The target was a PadR family transcriptional regulator from Actinomycetes.

Target sequence: MTPTSYVLLGLVRWAPRSTAYELERTIAATVSQMWTIQRSQIYREPPRLVDAGLLRAEVDDDGRQKTRFSITQAGEHALDTWLAQATDEMPQLRDLAILKVFFGAEPEHIARVRLLAHQARLKNYELLREAGGVSQPGPRRAIEAAIAHERTSIRYWSGLARAEGTAQEE

Starting minibinder sequence: SFDGLSVEEKLKKIDEAFSKVFPPDNEKAKKAKEELKEYVRRNGGVSMMMAGFQAFGILPNFDDETKKRFIKKLNE

In silico complex, binder last:
Amino acid sequence: MTPTSYVLLGLVRWAPRSTAYELERTIAATVSQMWTIQRSQIYREPPRLVDAGLLRAEVDDDGRQKTRFSITQAGEHALDTWLAQATDEMPQLRDLAILKVFFGAEPEHIARVRLLAHQARLKNYELLREAGGVSQPGPRRAIEAAIAHERTSIRYWSGLARAEGTAQEE
Amino acid sequence: SFDGLSVEEKLKKIDEAFSKVFPPDNEKAKKAKEELKEYVRRNGGVSMMMAGFQAFGILPNFDDETKKRFIKKLNE
Repeated sequence: MTPTSYVLLGLVRWAPRSTAYELERTIAATVSQMWTIQRSQIYREPPRLVDAGLLRAEVDDDGRQKTRFSITQAGEHALDTWLAQATDEMPQLRDLAILKVFFGAEPEHIARVRLLAHQARLKNYELLREAGGVSQPGPRRAIEAAIAHERTSIRYWSGLARAEGTAQEE
Repeated sequence: SFDGLSVEEKLKKIDEAFSKVFPPDNEKAKKAKEELKEYVRRNGGVSMMMAGFQAFGILPNFDDETKKRFIKKLNE
């Protein structure tokens, strides 16, 4: 069982009878912002979870032959057990722009590019927060953490771009 | 309010949101609308959260202002 397994259980619990395609779409819009999941994992894992008794599969009518997944009682228990476990694993900072700045890259261009990227991502998170509504506190809390990180990044890169362009002599 | 709606009322909400944001001859919007309605029809208990996340993923080729207007209309 991996984080991908638990993500799929959680999404299927919220949306019974989901296809792998619908799960991929939701993951790309939401979970991918916090946790990298390969597209191949999204398609390979549901059948493995069915074999483990954590999901059940139903095949649609003759038209498209789409497989739809629903969570089992065992799957709900596995998910709840995992959610009850705290983790002390710290997130890894994997920031190529900061790495280049550390080694002496001229920061002005890097700062302009990253500022625009963070501003675009912040707008996307704000839309995602509105799209998610207020019915579930977990996604709201996670999205708000992401927004806070983006605002901090915007403050940093704005300052770095300004410092390079308006440095004062004293 | 969306969460308290019947499946039929949720589908109507989706039709209204699409009609207010997209011109009626936009083929990409028509396909997106039918896809979202099928998702909601299949799961009548789908919350605004899951419908919204699915909608957000369906609309990747539209600009931010269009997505914002759609999400606002869907929440009304």

All structures and binding effects described here were computed, not measured.

The first variant combined M50H and Q54P in binder helix 3, and predicted binding was reduced. M50 had rested against target W14, while Q54 had touched target R25 and hydrogen-bonded to target T26. The variant could not be placed reliably on the target. Proline probably disturbed the helix besides removing the hydrogen bond, but either mutation could have contributed.

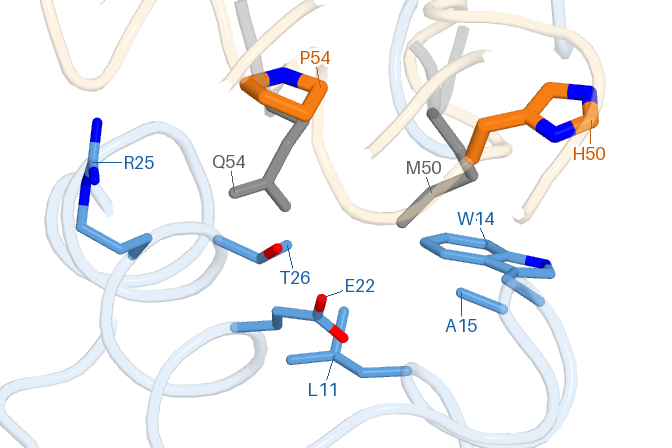
M50H and Q54P beside target W14, R25 and T26, with old side chains in gray, new ones in orange and target residues in blue. Only one of the repeated predictions is pictured each time, with dashes for its possible hydrogen bonds; the description keeps to bonds found in a majority of the models.

I58K, also in helix 3, was predicted to diminish binding. The isoleucine had lain against target R25, and the lysine variant had no dependable pose. Bringing a positive charge beside that arginine may have caused repulsion.

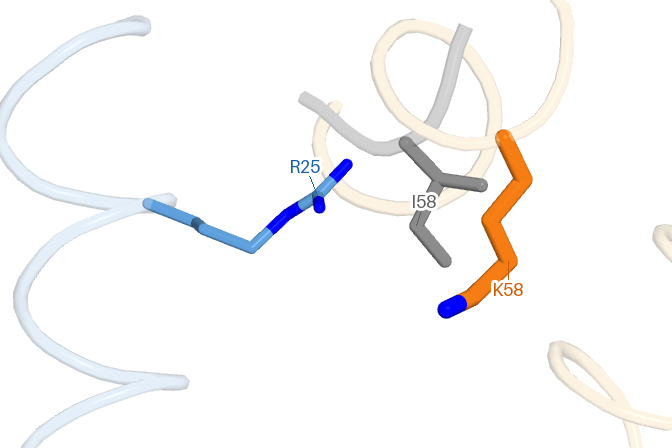
I58K next to target R25.

With M50Q alone, predicted binding was weaker. The modelled complex was uncertain, but a polar amide was plausibly a poor substitute for methionine's flexible, nonpolar chain against the ring of target W14.

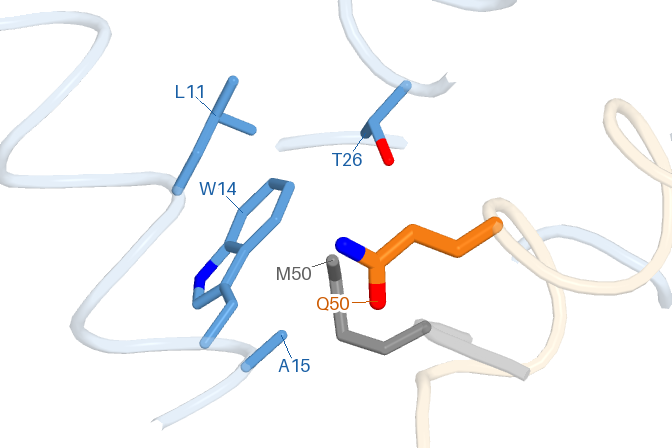
M50Q near target L11, W14, A15 and T26.

I58D reduced predicted binding. Although aspartate could in principle pair with target R25, no convincing arrangement emerged. Since both charges fared poorly here, isoleucine's nonpolar bulk probably mattered more than charge pairing.

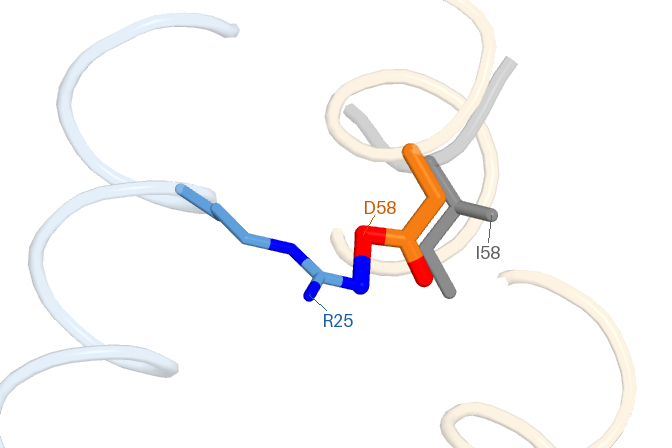
I58D next to target R25.

Pairing R42K in helix 2 with Q54R made predicted binding far weaker. Binder R42 had formed a salt bridge with target E22, and Q54 a hydrogen bond with target T26. Lysine preserved the charge, so the new arginine near target R25 seemed the likelier culprit, but the mutations were not separated and the pose was unreliable.

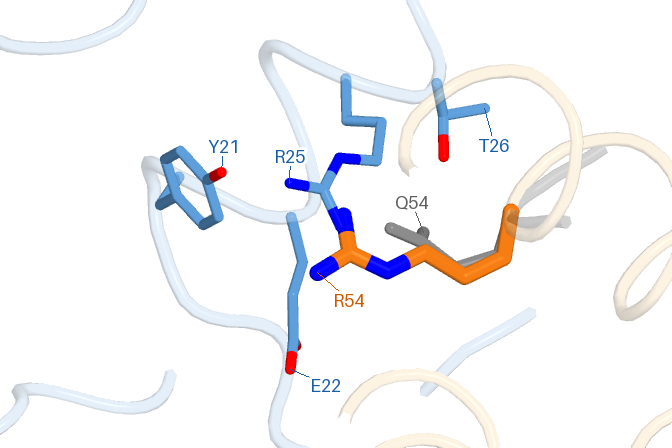
Q54R, laid onto the earlier design's pose, among target Y21, E22, R25 and T26.

G57N in helix 3 was predicted to diminish binding. The glycine had only grazed target R25 and A29. There may have been little room for a side chain, though the variant gave no trustworthy structure in which to check this.

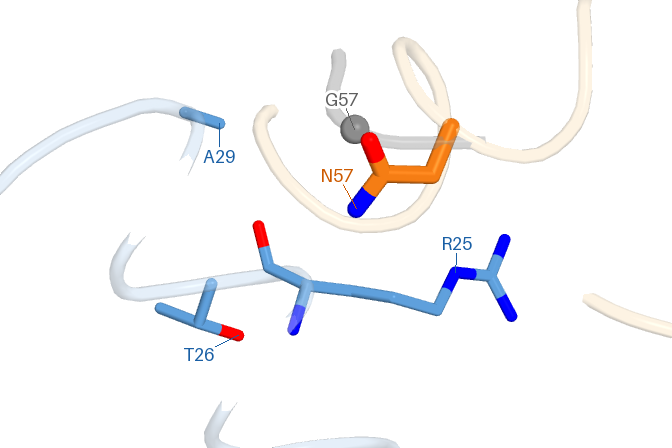
G57N facing target R25, T26 and A29.

When Y39N and R42E were made together, predicted binding was reduced. Both original helix 2 residues had engaged target E22, the tyrosine by packing and the arginine by charge. The new contacts could not be established, but losing the ring and placing an acid near E22 were both plausible costs.

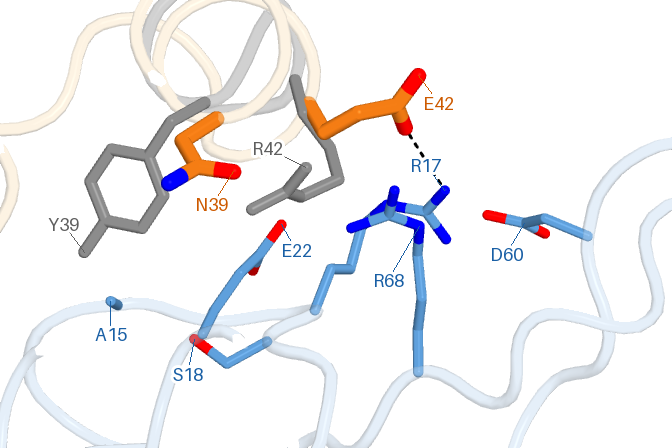
Y39N and R42E near target R17, E22 and R68.

K72E in helix 4 left predicted binding essentially unchanged. The lysine had made no lasting contact with the target, whereas the glutamate sat near the like charge of target E130, apparently at little cost. The starting design remained the current lead.

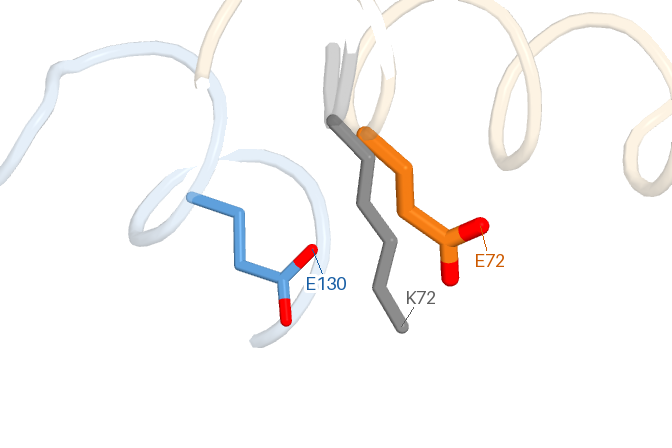
K72E beside target E130.

Predicted binding was also about the same with G52I in helix 3. Isoleucine packed against target A131, which glycine had merely brushed. Meanwhile, binder F56 lost contact with target A29 and L127, and binder N75 lost its hydrogen bond to the backbone of target E130. Gains and losses may have cancelled, and the mutation was not kept.

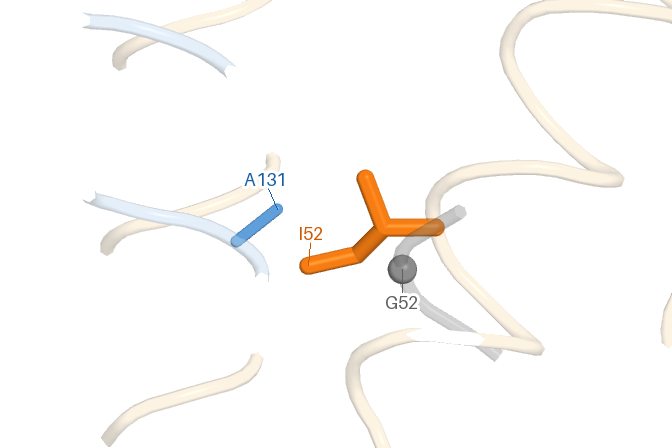
G52I beside target A131.

The combination of F53W and K72R made no appreciable difference to predicted binding. In helix 3, the larger tryptophan retained target T30 and P139 and reached W14, but gave up T26, L128 and G132. Binder R72 formed a salt bridge with target E130 and binder V46 met target A15, while the N75 hydrogen bond disappeared. This looked like an even trade, and neither mutation was retained.

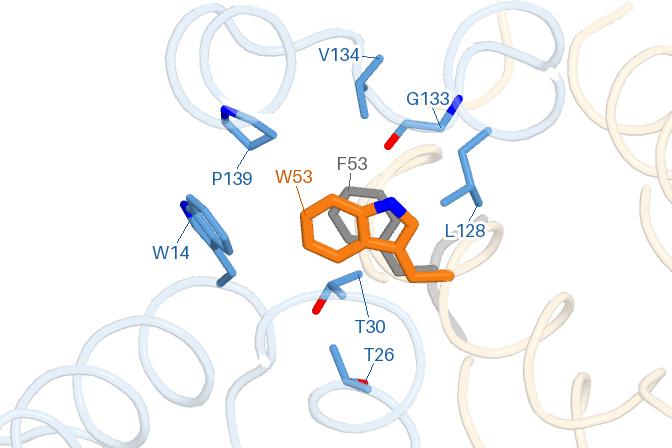
F53W among target W14, T26, T30, L128 and P139.

R42N and N43R, neighbors in helix 2, were together predicted to boost binding. N43 had scarcely reached the target, but R43 took over the salt bridge to target E22, packed against A15 and hydrogen-bonded to the backbone of loop residues P16 and R17. Binder N42 stayed against target R68 and made a backbone hydrogen bond with target R17.

Moving the arginine along by one position probably let it serve both the acid and the loop, as its broad tip can donate several hydrogen bonds. A positive charge still lay near target R68, and the binder's N75 hydrogen bond was lost, yet this variant became the current lead.

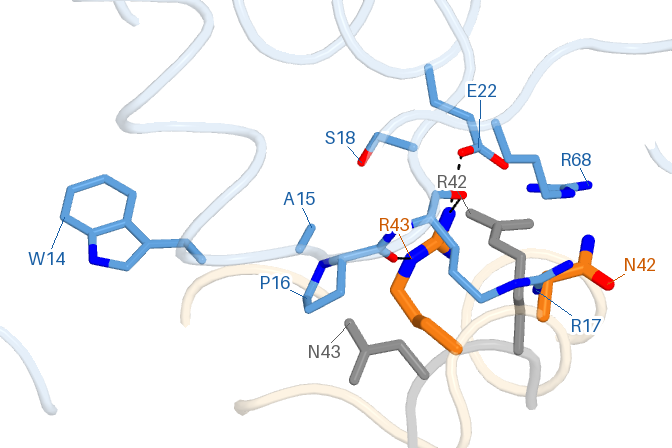
R42N and N43R alongside target A15, P16, R17, E22 and R68.

Adding N42Y and K68H to that lead weakened predicted binding. Y42 exchanged the backbone hydrogen bond to target R17 for packing and hydrogen-bonded to target D60. In helix 4, H68 kept target L127 but lost E130. Binder E38 gained a salt bridge to target K66, but binder M49 and F53 both left target G132, and F53 also left L128. The lost helix 3 packing may have outweighed the new polar contacts, though neither mutation could be blamed individually.

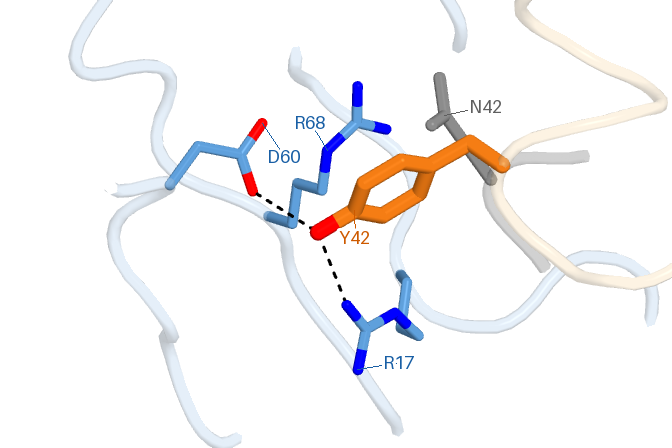
N42Y near target R17, D60 and R68.

Predicted binding was improved by F56L in helix 3. Phenylalanine had contacted target A29, L127 and L128; leucine held on to both leucines and traded A29 for A131. Binder K67 also replaced D64 against target L127. The smaller, branched side chain presumably fitted this nonpolar helical surface more comfortably, and F56L was carried forward.

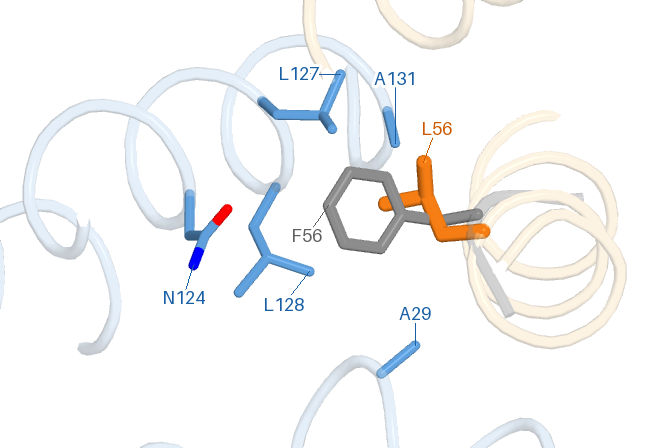
F56L among target A29, L127, L128 and A131.

G52F was predicted to diminish binding relative to the current lead. Where glycine had made only glancing contact with target A131, the new ring lay against target L128. Binder F53 lost target L128 and G132 while gaining T26, and binder M49 also lost G132. The ring may have displaced its neighbors, a greater disturbance than isoleucine had caused in the starting design.

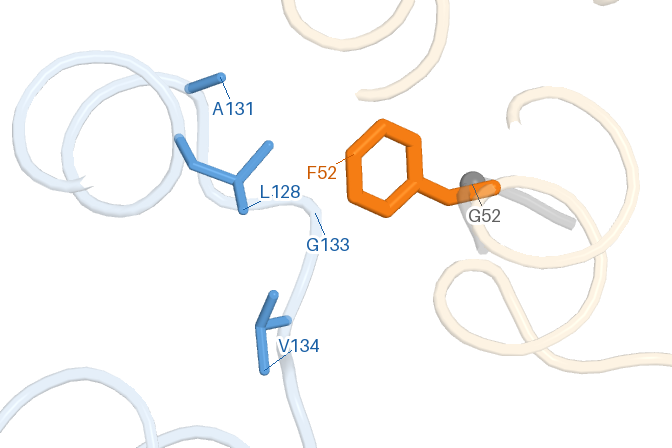
G52F near target L128, A131, G133 and V134.

With D64N in helix 4, predicted binding was stronger. Aspartate had only skimmed target K123, N124 and L127, whereas asparagine hydrogen-bonded to N124 and packed against L127. A neutral amide can donate hydrogen bonds and is easier to shield from water beside a leucine, which may explain the gain. Despite the loss of the salt bridge between binder E35 and target R25, D64N joined the current lead.

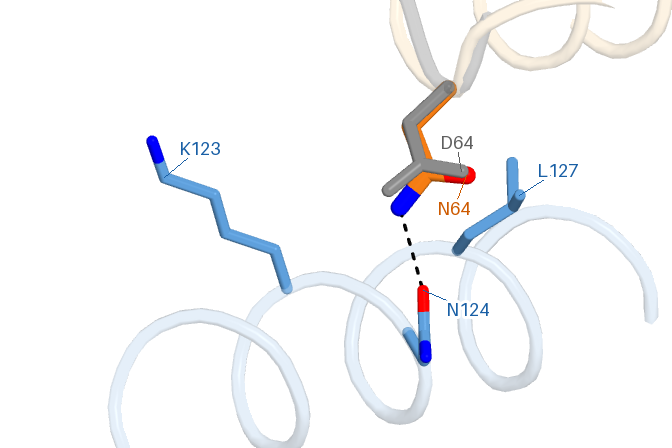
D64N beside target K123, N124 and L127.

L56Y sharply reduced predicted binding. Tyrosine kept target L127 and reached A29, but surrendered L128 and A131. Packing was also lost between binder E35 and target Y21, and between binder K72 and target E130. Like phenylalanine, tyrosine touched A29 rather than A131, suggesting that an aromatic ring fitted less well here, perhaps with a further penalty for its polar hydroxyl.

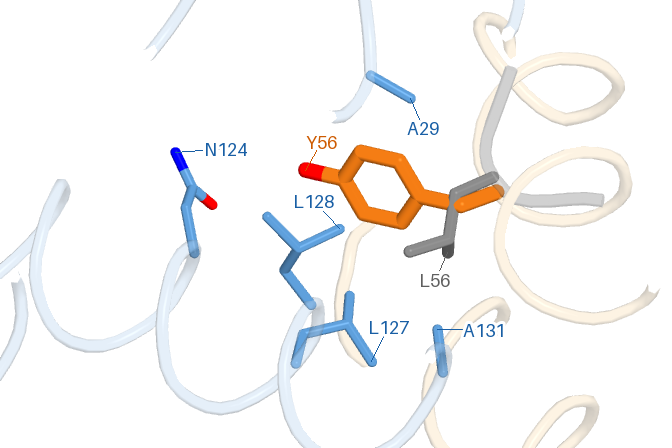
L56Y among target A29, L127, L128 and A131.

For the variant carrying E35S and F53Y, predicted binding was weaker. In helix 2, E35 had both packed against and hydrogen-bonded to target Y21, while serine bonded to target R25 instead. Y53 kept phenylalanine's contacts with target T30, L128, A131 and G132. Binder M49 lost target P139, but other contacts appeared, including binder I58 against target R25. These shifts did not clearly explain the result or single out either mutation.

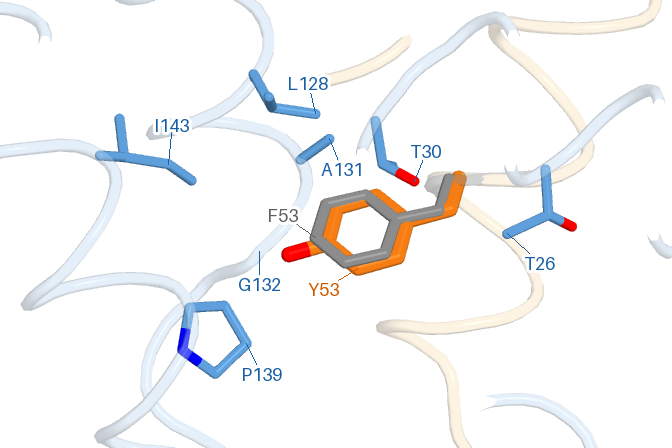
F53Y among target T30, L128, A131, G132 and P139.

The best design overall carried R42N, N43R, F56L and D64N. Its predicted binding was far stronger than that of the starting design, and its interface was modelled with confidence.

Final sequence: SFDGLSVEEKLKKIDEAFSKVFPPDNEKAKKAKEELKEYVRNRGGVSMMMAGFQALGILPNFDNETKKRFIKKLNE

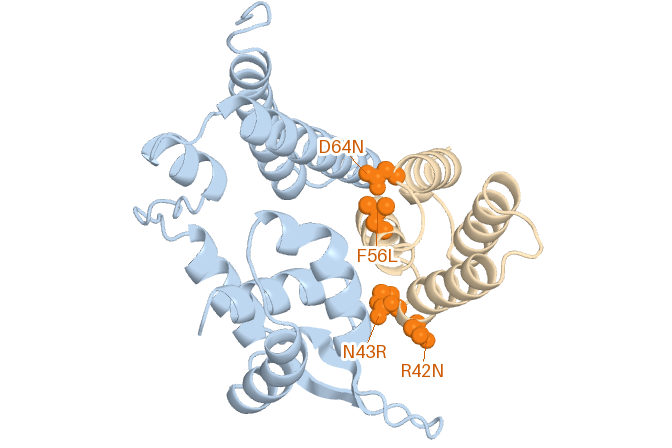
The whole final complex, with the target in pale blue, the binder in pale orange and the side chains that differ from the start as orange spheres.

For this target, the predictions favored a nonpolar center on binder helix 3: M49 and M50 against target W14, F53 against target T30, L128, A131 and G132, and leucine rather than an aromatic residue at position 56. Around it they favored well-placed polar groups. These were arginine at binder position 43, paired with asparagine at 42, to engage target E22 and the nearby loop, and a neutral amide at binder position 64 for target N124. The best design also kept binder E35, Y39 and Q54 against target Y21, E22 and T26, respectively, although none of the three was mutated alone.

The predictions disfavored glutamine at binder position 50, phenylalanine at 52, asparagine at 57, either charge at 58 and especially tyrosine at 56. Larger side chains that won new contacts while costing helix 3 its existing packing brought no predicted benefit.